Substitutions in a nanobody modelled against an acylphosphatase

The target was an acylphosphatase from a Spirochaetota bacterium, possibly one domain of the full protein. Its site was a largely helical surface, approached by a 120-residue nanobody through its binding loops, CDR1 to CDR3.

Target sequence: MPGVRKHLIIRGRVQGVFYRVSFQERAFALDVTGWVKNNYEGSVEAVIEGSEGSIDKLIKWCYHGPRGASVTDVEVKSEEHTGSFNTLSIKHGGW

Starting nanobody: QVQLQESGGGLVQPGGSLRLSCAASGSTSIISPMGWYRQTPGNQRELVATIYSDGSTDYADSLKGRFTISRENAENTVYLQMNSLKPEDTAIYYCKYGAMLGERPLGTYWGQGTQVTVSS

All structures and outcomes described here were computed, and none was measured. Residues are numbered sequentially along each chain, not by an antibody scheme, and belong to the nanobody unless assigned to the target. Initially, CDR1 and CDR2 lay against target E25, R26 and A29, while CDR3 reached target Q24, E25, F28, I90 and H92. Each variant was built on and compared with the reference, the best design up to that point.

1. D58I+M100E replaced a CDR2 aspartate paired with target R26 and a CDR3 methionine resting on target Q24, E25 and F28. The variant was expected to be a much weaker binder. No reliable binding mode emerged, possibly because a salt bridge was removed and an acid placed beside target E25.

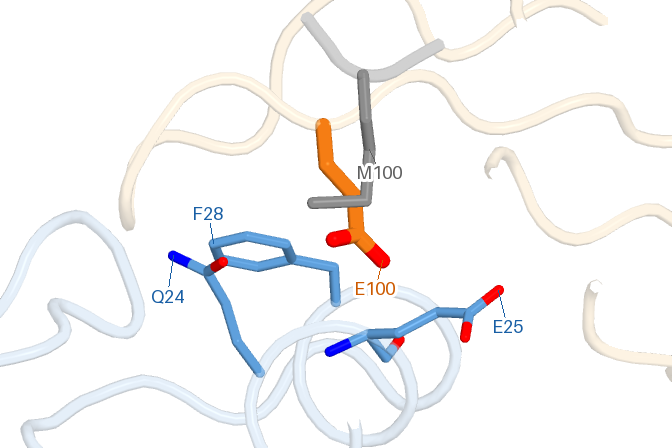
M100E overlaid on the reference pose near target Q24, E25 and F28, with the old side chain gray, the new one orange and target residues blue. The close-ups each come from a single predicted structure, whose polar contacts are dashed; some don't hold up in repeat predictions, and the text doesn't count them.

2. A99D+P105F changed two CDR3 residues: A99 had no stable contact, and P105 lay against target F28. The modelled interface improved, and the variant became the reference. F105 kept the contact, probably offering more surface, while D99 remained unengaged. P33 also reached target F28, T50 met target A29, and Y37 hydrogen-bonded to that alanine's backbone.

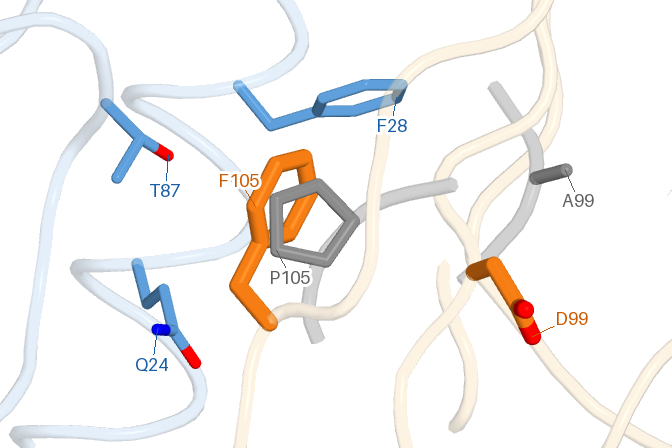
P105F and A99D with target Q24, F28 and T87.

3. In Y52D+K96Y, the outgoing CDR2 tyrosine had covered target E25, R26 and A29. The CDR3 lysine had touched target F28, hydrogen-bonded to its backbone and paired with target D31. The combination was predicted to be very harmful. It could not be placed with confidence, perhaps through loss of the ring, the lysine's polar contacts or both.

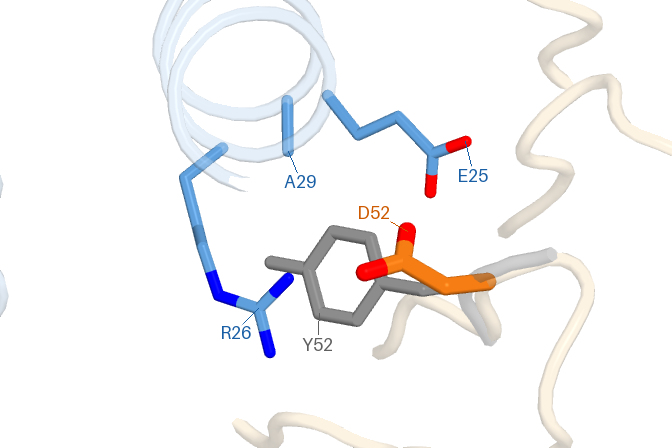
Y52D overlaid on the reference pose near target E25, R26 and A29.

4. G98F+M100Y altered CDR3, where G98 grazed target F28 and M100 lay on target Q24 and E25. This variant was expected to be a stronger binder and became the reference. F98 covered target F28 and A29, and Y100 hydrogen-bonded to target Q24 while resting on target E25 and F28. The rings probably filled open space. D54 gained a salt bridge to target R26, and target K57 bonded with D61 and the Y59 backbone, although P33 and K96 left target F28.

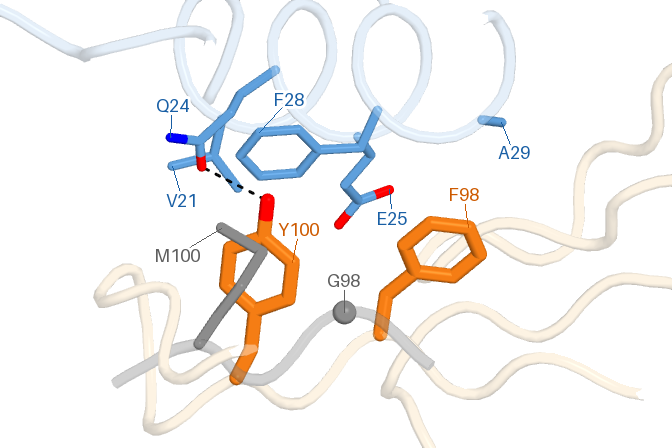
M100Y and G98F with target V21, Q24, E25, F28 and A29.

5. S56L+Y100E exchanged a CDR2 serine hydrogen-bonded to target R26 and the tyrosine spanning target Q24, E25 and F28. The modelled interface deteriorated sharply, leaving no dependable pose. Leucine cannot make the serine's bond, and glutamate at 100 may again have been repelled by target E25.

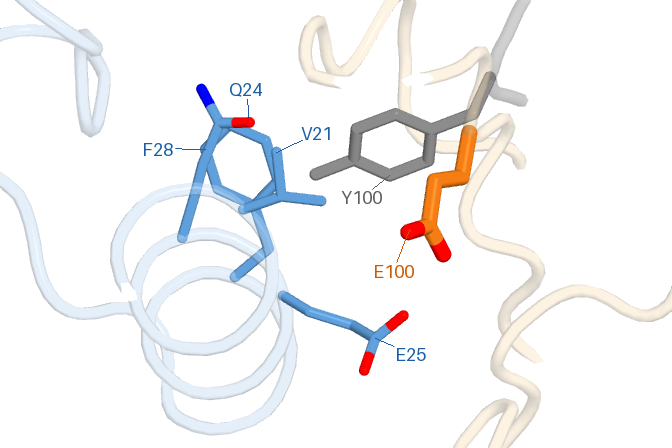
Y100E with target V21, Q24, E25 and F28.

6. Y100M+F105P restored two starting residues in place of rings that both touched target F28. The reversion was predicted to be very harmful. M100 and P105 still reached target F28, but the bond from position 100 to target Q24 disappeared, as did the links from D54, Y59 and D61. Renewed contacts of K96 with target D31 and of E103 with target I90 and H92 apparently did not compensate.

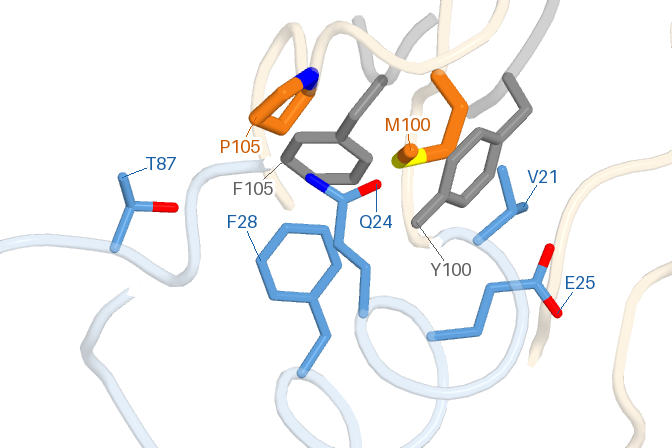
Y100M and F105P with target V21, Q24, E25, F28 and T87.

7. I30G+I31Y+Y52F+E103F changed two CDR1 residues without stable contacts, the tyrosine over target E25, R26 and A29, and a CDR3 glutamate now beside target F18 and V21. The modelled interface improved, and all four were carried forward. G30 and Y31 stayed unengaged, F52 and F103 kept their predecessors' partners, and D54 lost its salt bridge. Phenylalanine plausibly suited the nonpolar patch better than glutamate, but its contribution was not isolated.

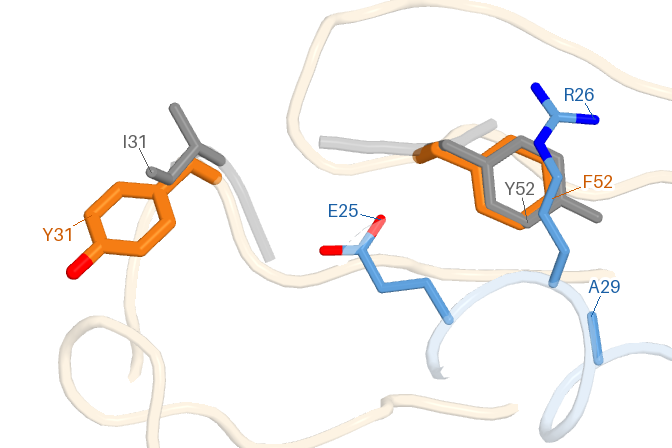
Y52F and I31Y with target E25, R26 and A29.

8. S56D+Y100N replaced the serine bonded to target R26 and the tyrosine, which now lay on target V21 and E25 and bonded to target Q24. A much weaker binder was expected. D56 formed a salt bridge with target R26, but N100 only brushed target Q24, E25 and F28. The lost packing probably outweighed the new charge pair.

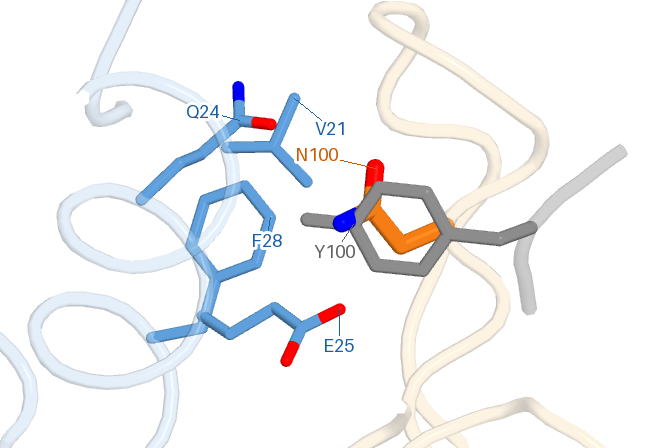
Y100N with target V21, Q24, E25 and F28.

9. F52K+D58N targeted the CDR2 ring over target E25, R26 and A29 and the aspartate, by now paired with target K57. The pair was predicted to be very harmful, and no credible complex formed. Removing the ring and placing a positive charge near target R26 may have been responsible.

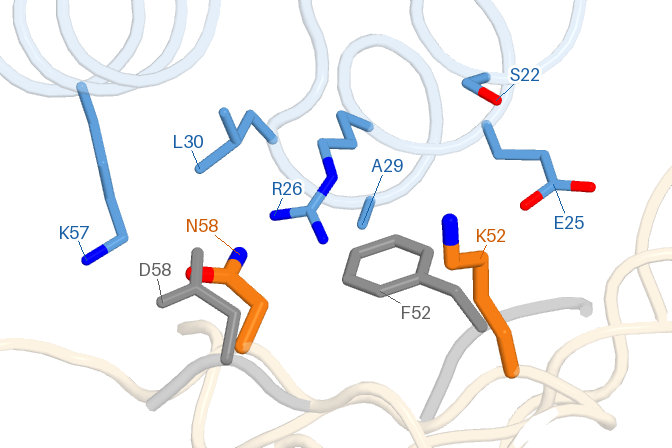
F52K and D58N overlaid on the reference pose near target S22, E25, R26, A29, L30 and K57.

10. S53L+Y59D+Y100H+F103L spanned two loops. In CDR2, S53 bonded to target E25 through side chain and backbone, and the Y59 backbone to target K57; in CDR3, Y100 and F103 together covered target F18, V21, Q24 and E25. The modelled interface deteriorated severely. With no trustworthy pose, the lost hydroxyl at 53 and smaller CDR3 side chains were only possible causes.

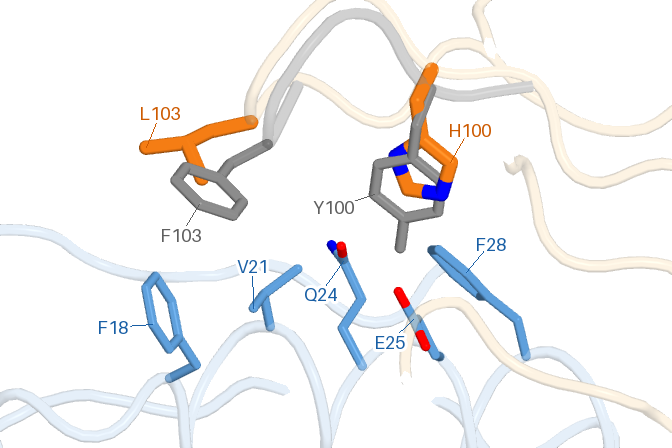
Y100H and F103L overlaid on the reference pose near target F18, V21, Q24, E25 and F28.

11. F98V+F103N removed the CDR3 rings lying on target F28 and A29 and on target F18 and V21, respectively. The variant was expected to be a weaker binder. The pose shifted: V98 kept its partners, while N103 moved to target Q24 and made a backbone hydrogen bond. K96 and Y100 gained contacts, but Y37 and T50 left target A29, and D58 left target K57. The rings may have helped hold the orientation.

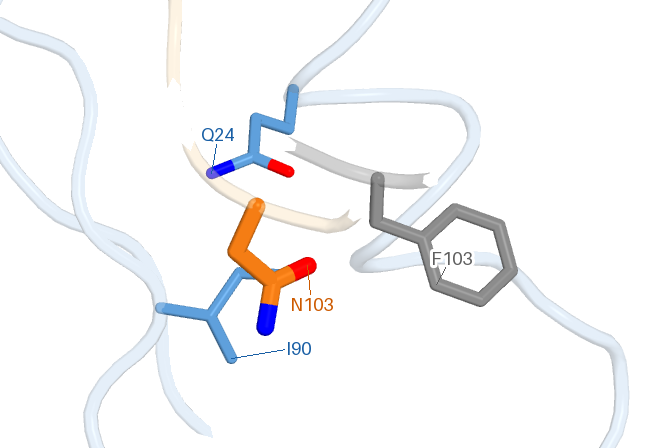
F103N with target Q24 and I90, the earlier nanobody overlaid on the new pose.

12. S53N+S56T+Y100E+F105L altered the serines bonded to target E25 and R26, the tyrosine bonded to target Q24, and the ring on target F28. The set was predicted to be very harmful. Its placement was unreliable, as with both earlier variants carrying E100, consistent with repulsion by target E25.

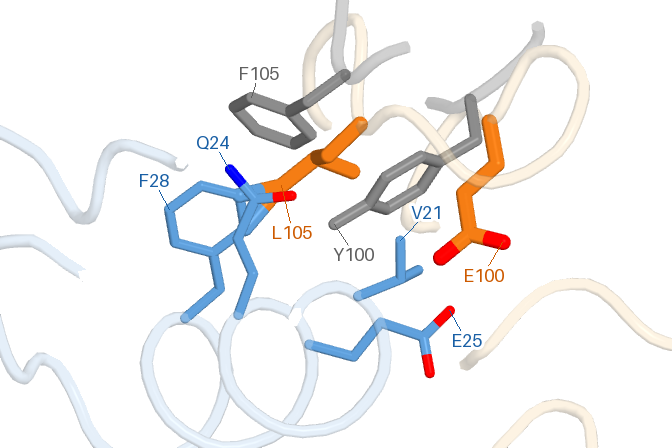
Y100E and F105L with target V21, Q24, E25 and F28.

13. F103E+F105P returned starting residues to positions touching target F18 and V21 and target F28, respectively. The modelled interface deteriorated greatly, and no convincing pose remained. Lost aromatic surface was a plausible cause, although the starting design had accommodated both residues.

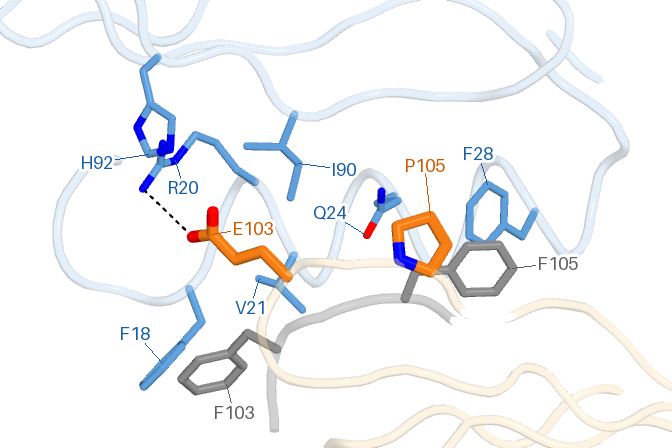
F103E and F105P with target F18, R20, V21, Q24, F28, I90 and H92.

14. F52P+D58S+F98Y+F105G replaced the aspartate paired with target K57 and three rings that together covered target E25, R26, F28 and A29. This was expected to be a far weaker binder. No pose was well supported. Proline and glycine removed much packing surface, so the milder F98Y could not be judged separately.

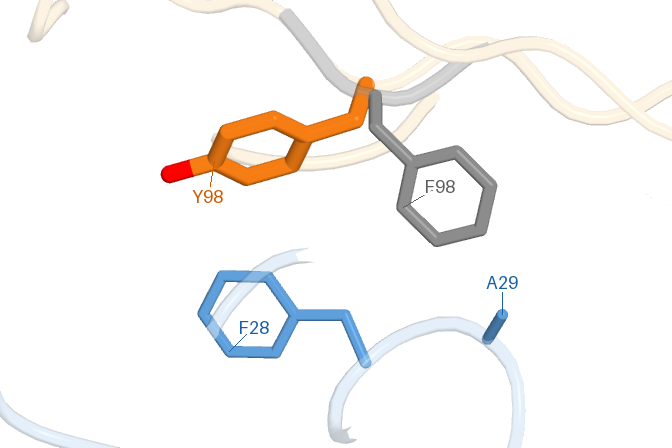
F98Y overlaid on the reference pose near target F28 and A29.

15. Y59N+F105Y changed the residue whose backbone bonded to target K57 and the ring against target F28. The substitutions were predicted to be harmful. Both contacts persisted, but D61 lost its salt bridge to target K57. That loss may have mattered, though the contacts did not reveal which substitution caused it.

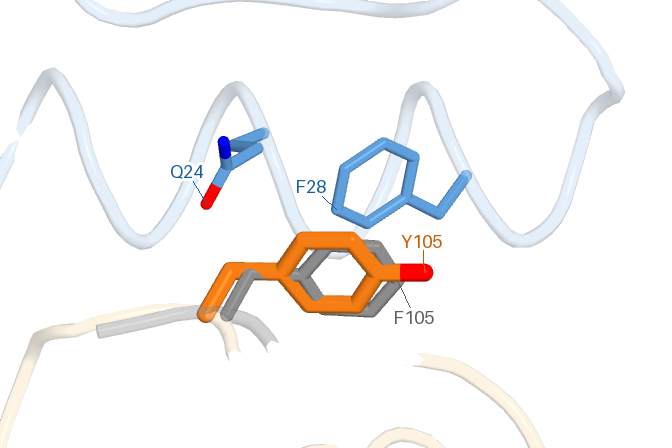
F105Y with target Q24 and F28.

16. D58Y+F103Y put tyrosines in place of the aspartate paired with target K57 and the phenylalanine on target F18 and V21. The modelled interface deteriorated. Y103 kept its partners, Y58 lay on target R26 and L30, and D54 regained target R26. However, neither position 58 nor the Y59 backbone still engaged target K57, suggesting that the bulky ring disturbed this edge.

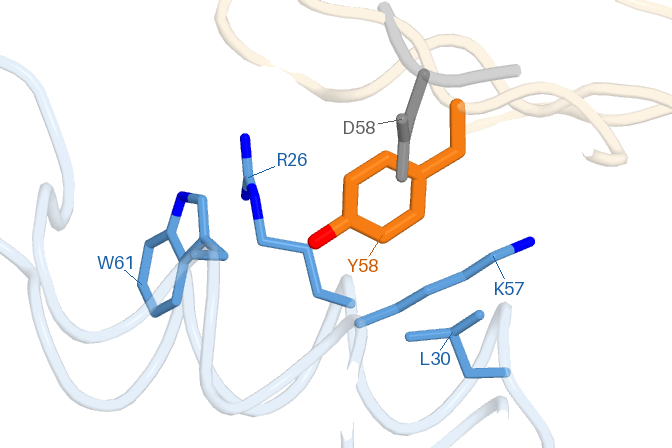
D58Y with target R26, L30, K57 and W61.

17. S56D+F98V+Y100A+F103M exchanged the serine bonded to target R26 and three CDR3 rings stretching from target F18 to A29. A much weaker binder was expected. The complex was left unresolved, probably because so much CDR3 packing was removed at once.

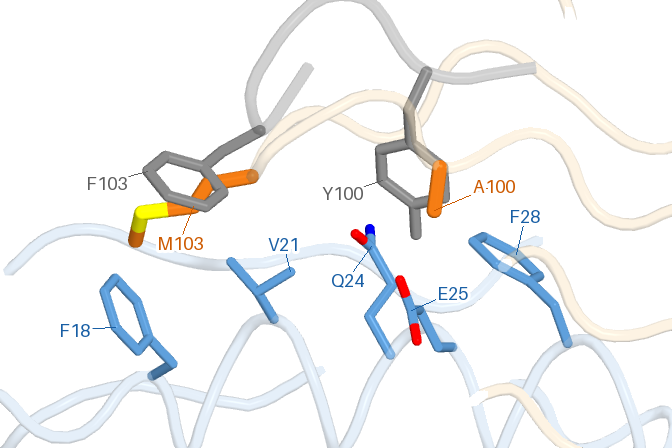
F103M and Y100A overlaid on the reference pose near target F18, V21, Q24, E25 and F28.

18. P33F+D58L replaced a CDR1 proline against target E25 and the aspartate paired with target K57. The pair was predicted to be helpful and became the reference. F33 stayed on target E25, L58 lay against target L30 and K57, and D54 recovered its salt bridge to target R26. Unlike Y58, leucine left the Y59 backbone bond intact and may have fitted better. The similar I58 had been tried only alongside E100, and neither substitution here was tested alone.

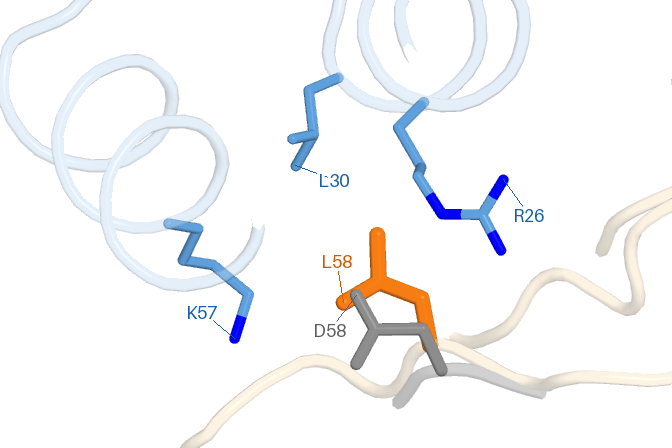
D58L with target R26, L30 and K57.

Variant 18 was the best design overall, with a confidently modelled interface, and was expected to be a much stronger binder than the starting nanobody. It carried I30G+I31Y+P33F+Y52F+D58L+G98F+A99D+M100Y+E103F+P105F.

Final nanobody: QVQLQESGGGLVQPGGSLRLSCAASGSTSGYSFMGWYRQTPGNQRELVATIFSDGSTLYADSLKGRFTISRENAENTVYLQMNSLKPEDTAIYYCKYFDYLGFRFLGTYWGQGTQVTVSS

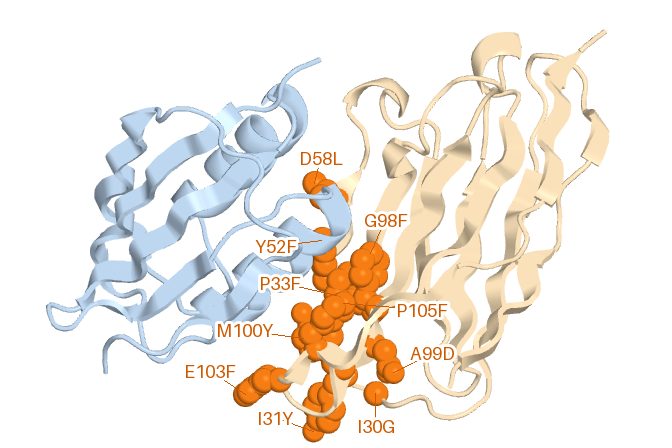
The final complex, with the target pale blue, the nanobody pale orange and side chains differing from the start as orange spheres.

For this target, the predictions favored aromatic coverage of the helix from target V21 to A29 and of the neighbouring loop residue, target F18. In CDR3, this meant phenylalanines at 98 and 105 around target F28, phenylalanine at 103 on target F18 and V21, and tyrosine at 100, which both packed and bonded to target Q24. F33 and F52 added rings over target E25, while leucine at 58 met target L30 and K57.

The favored designs also kept polar partners around this core: S53 for target E25, D54 and S56 for target R26, Y37 for the backbone of target A29, and D61 and the Y59 backbone for target K57. Positions 30, 31 and 99 made no stable contact. The predictions disfavored variants with acidic or smaller residues at 100, non-aromatic residues at 52, shrunken CDR3 rings, or tyrosine at 58, 103 or 105. Because every variant combined substitutions, these single-position preferences remained inferences.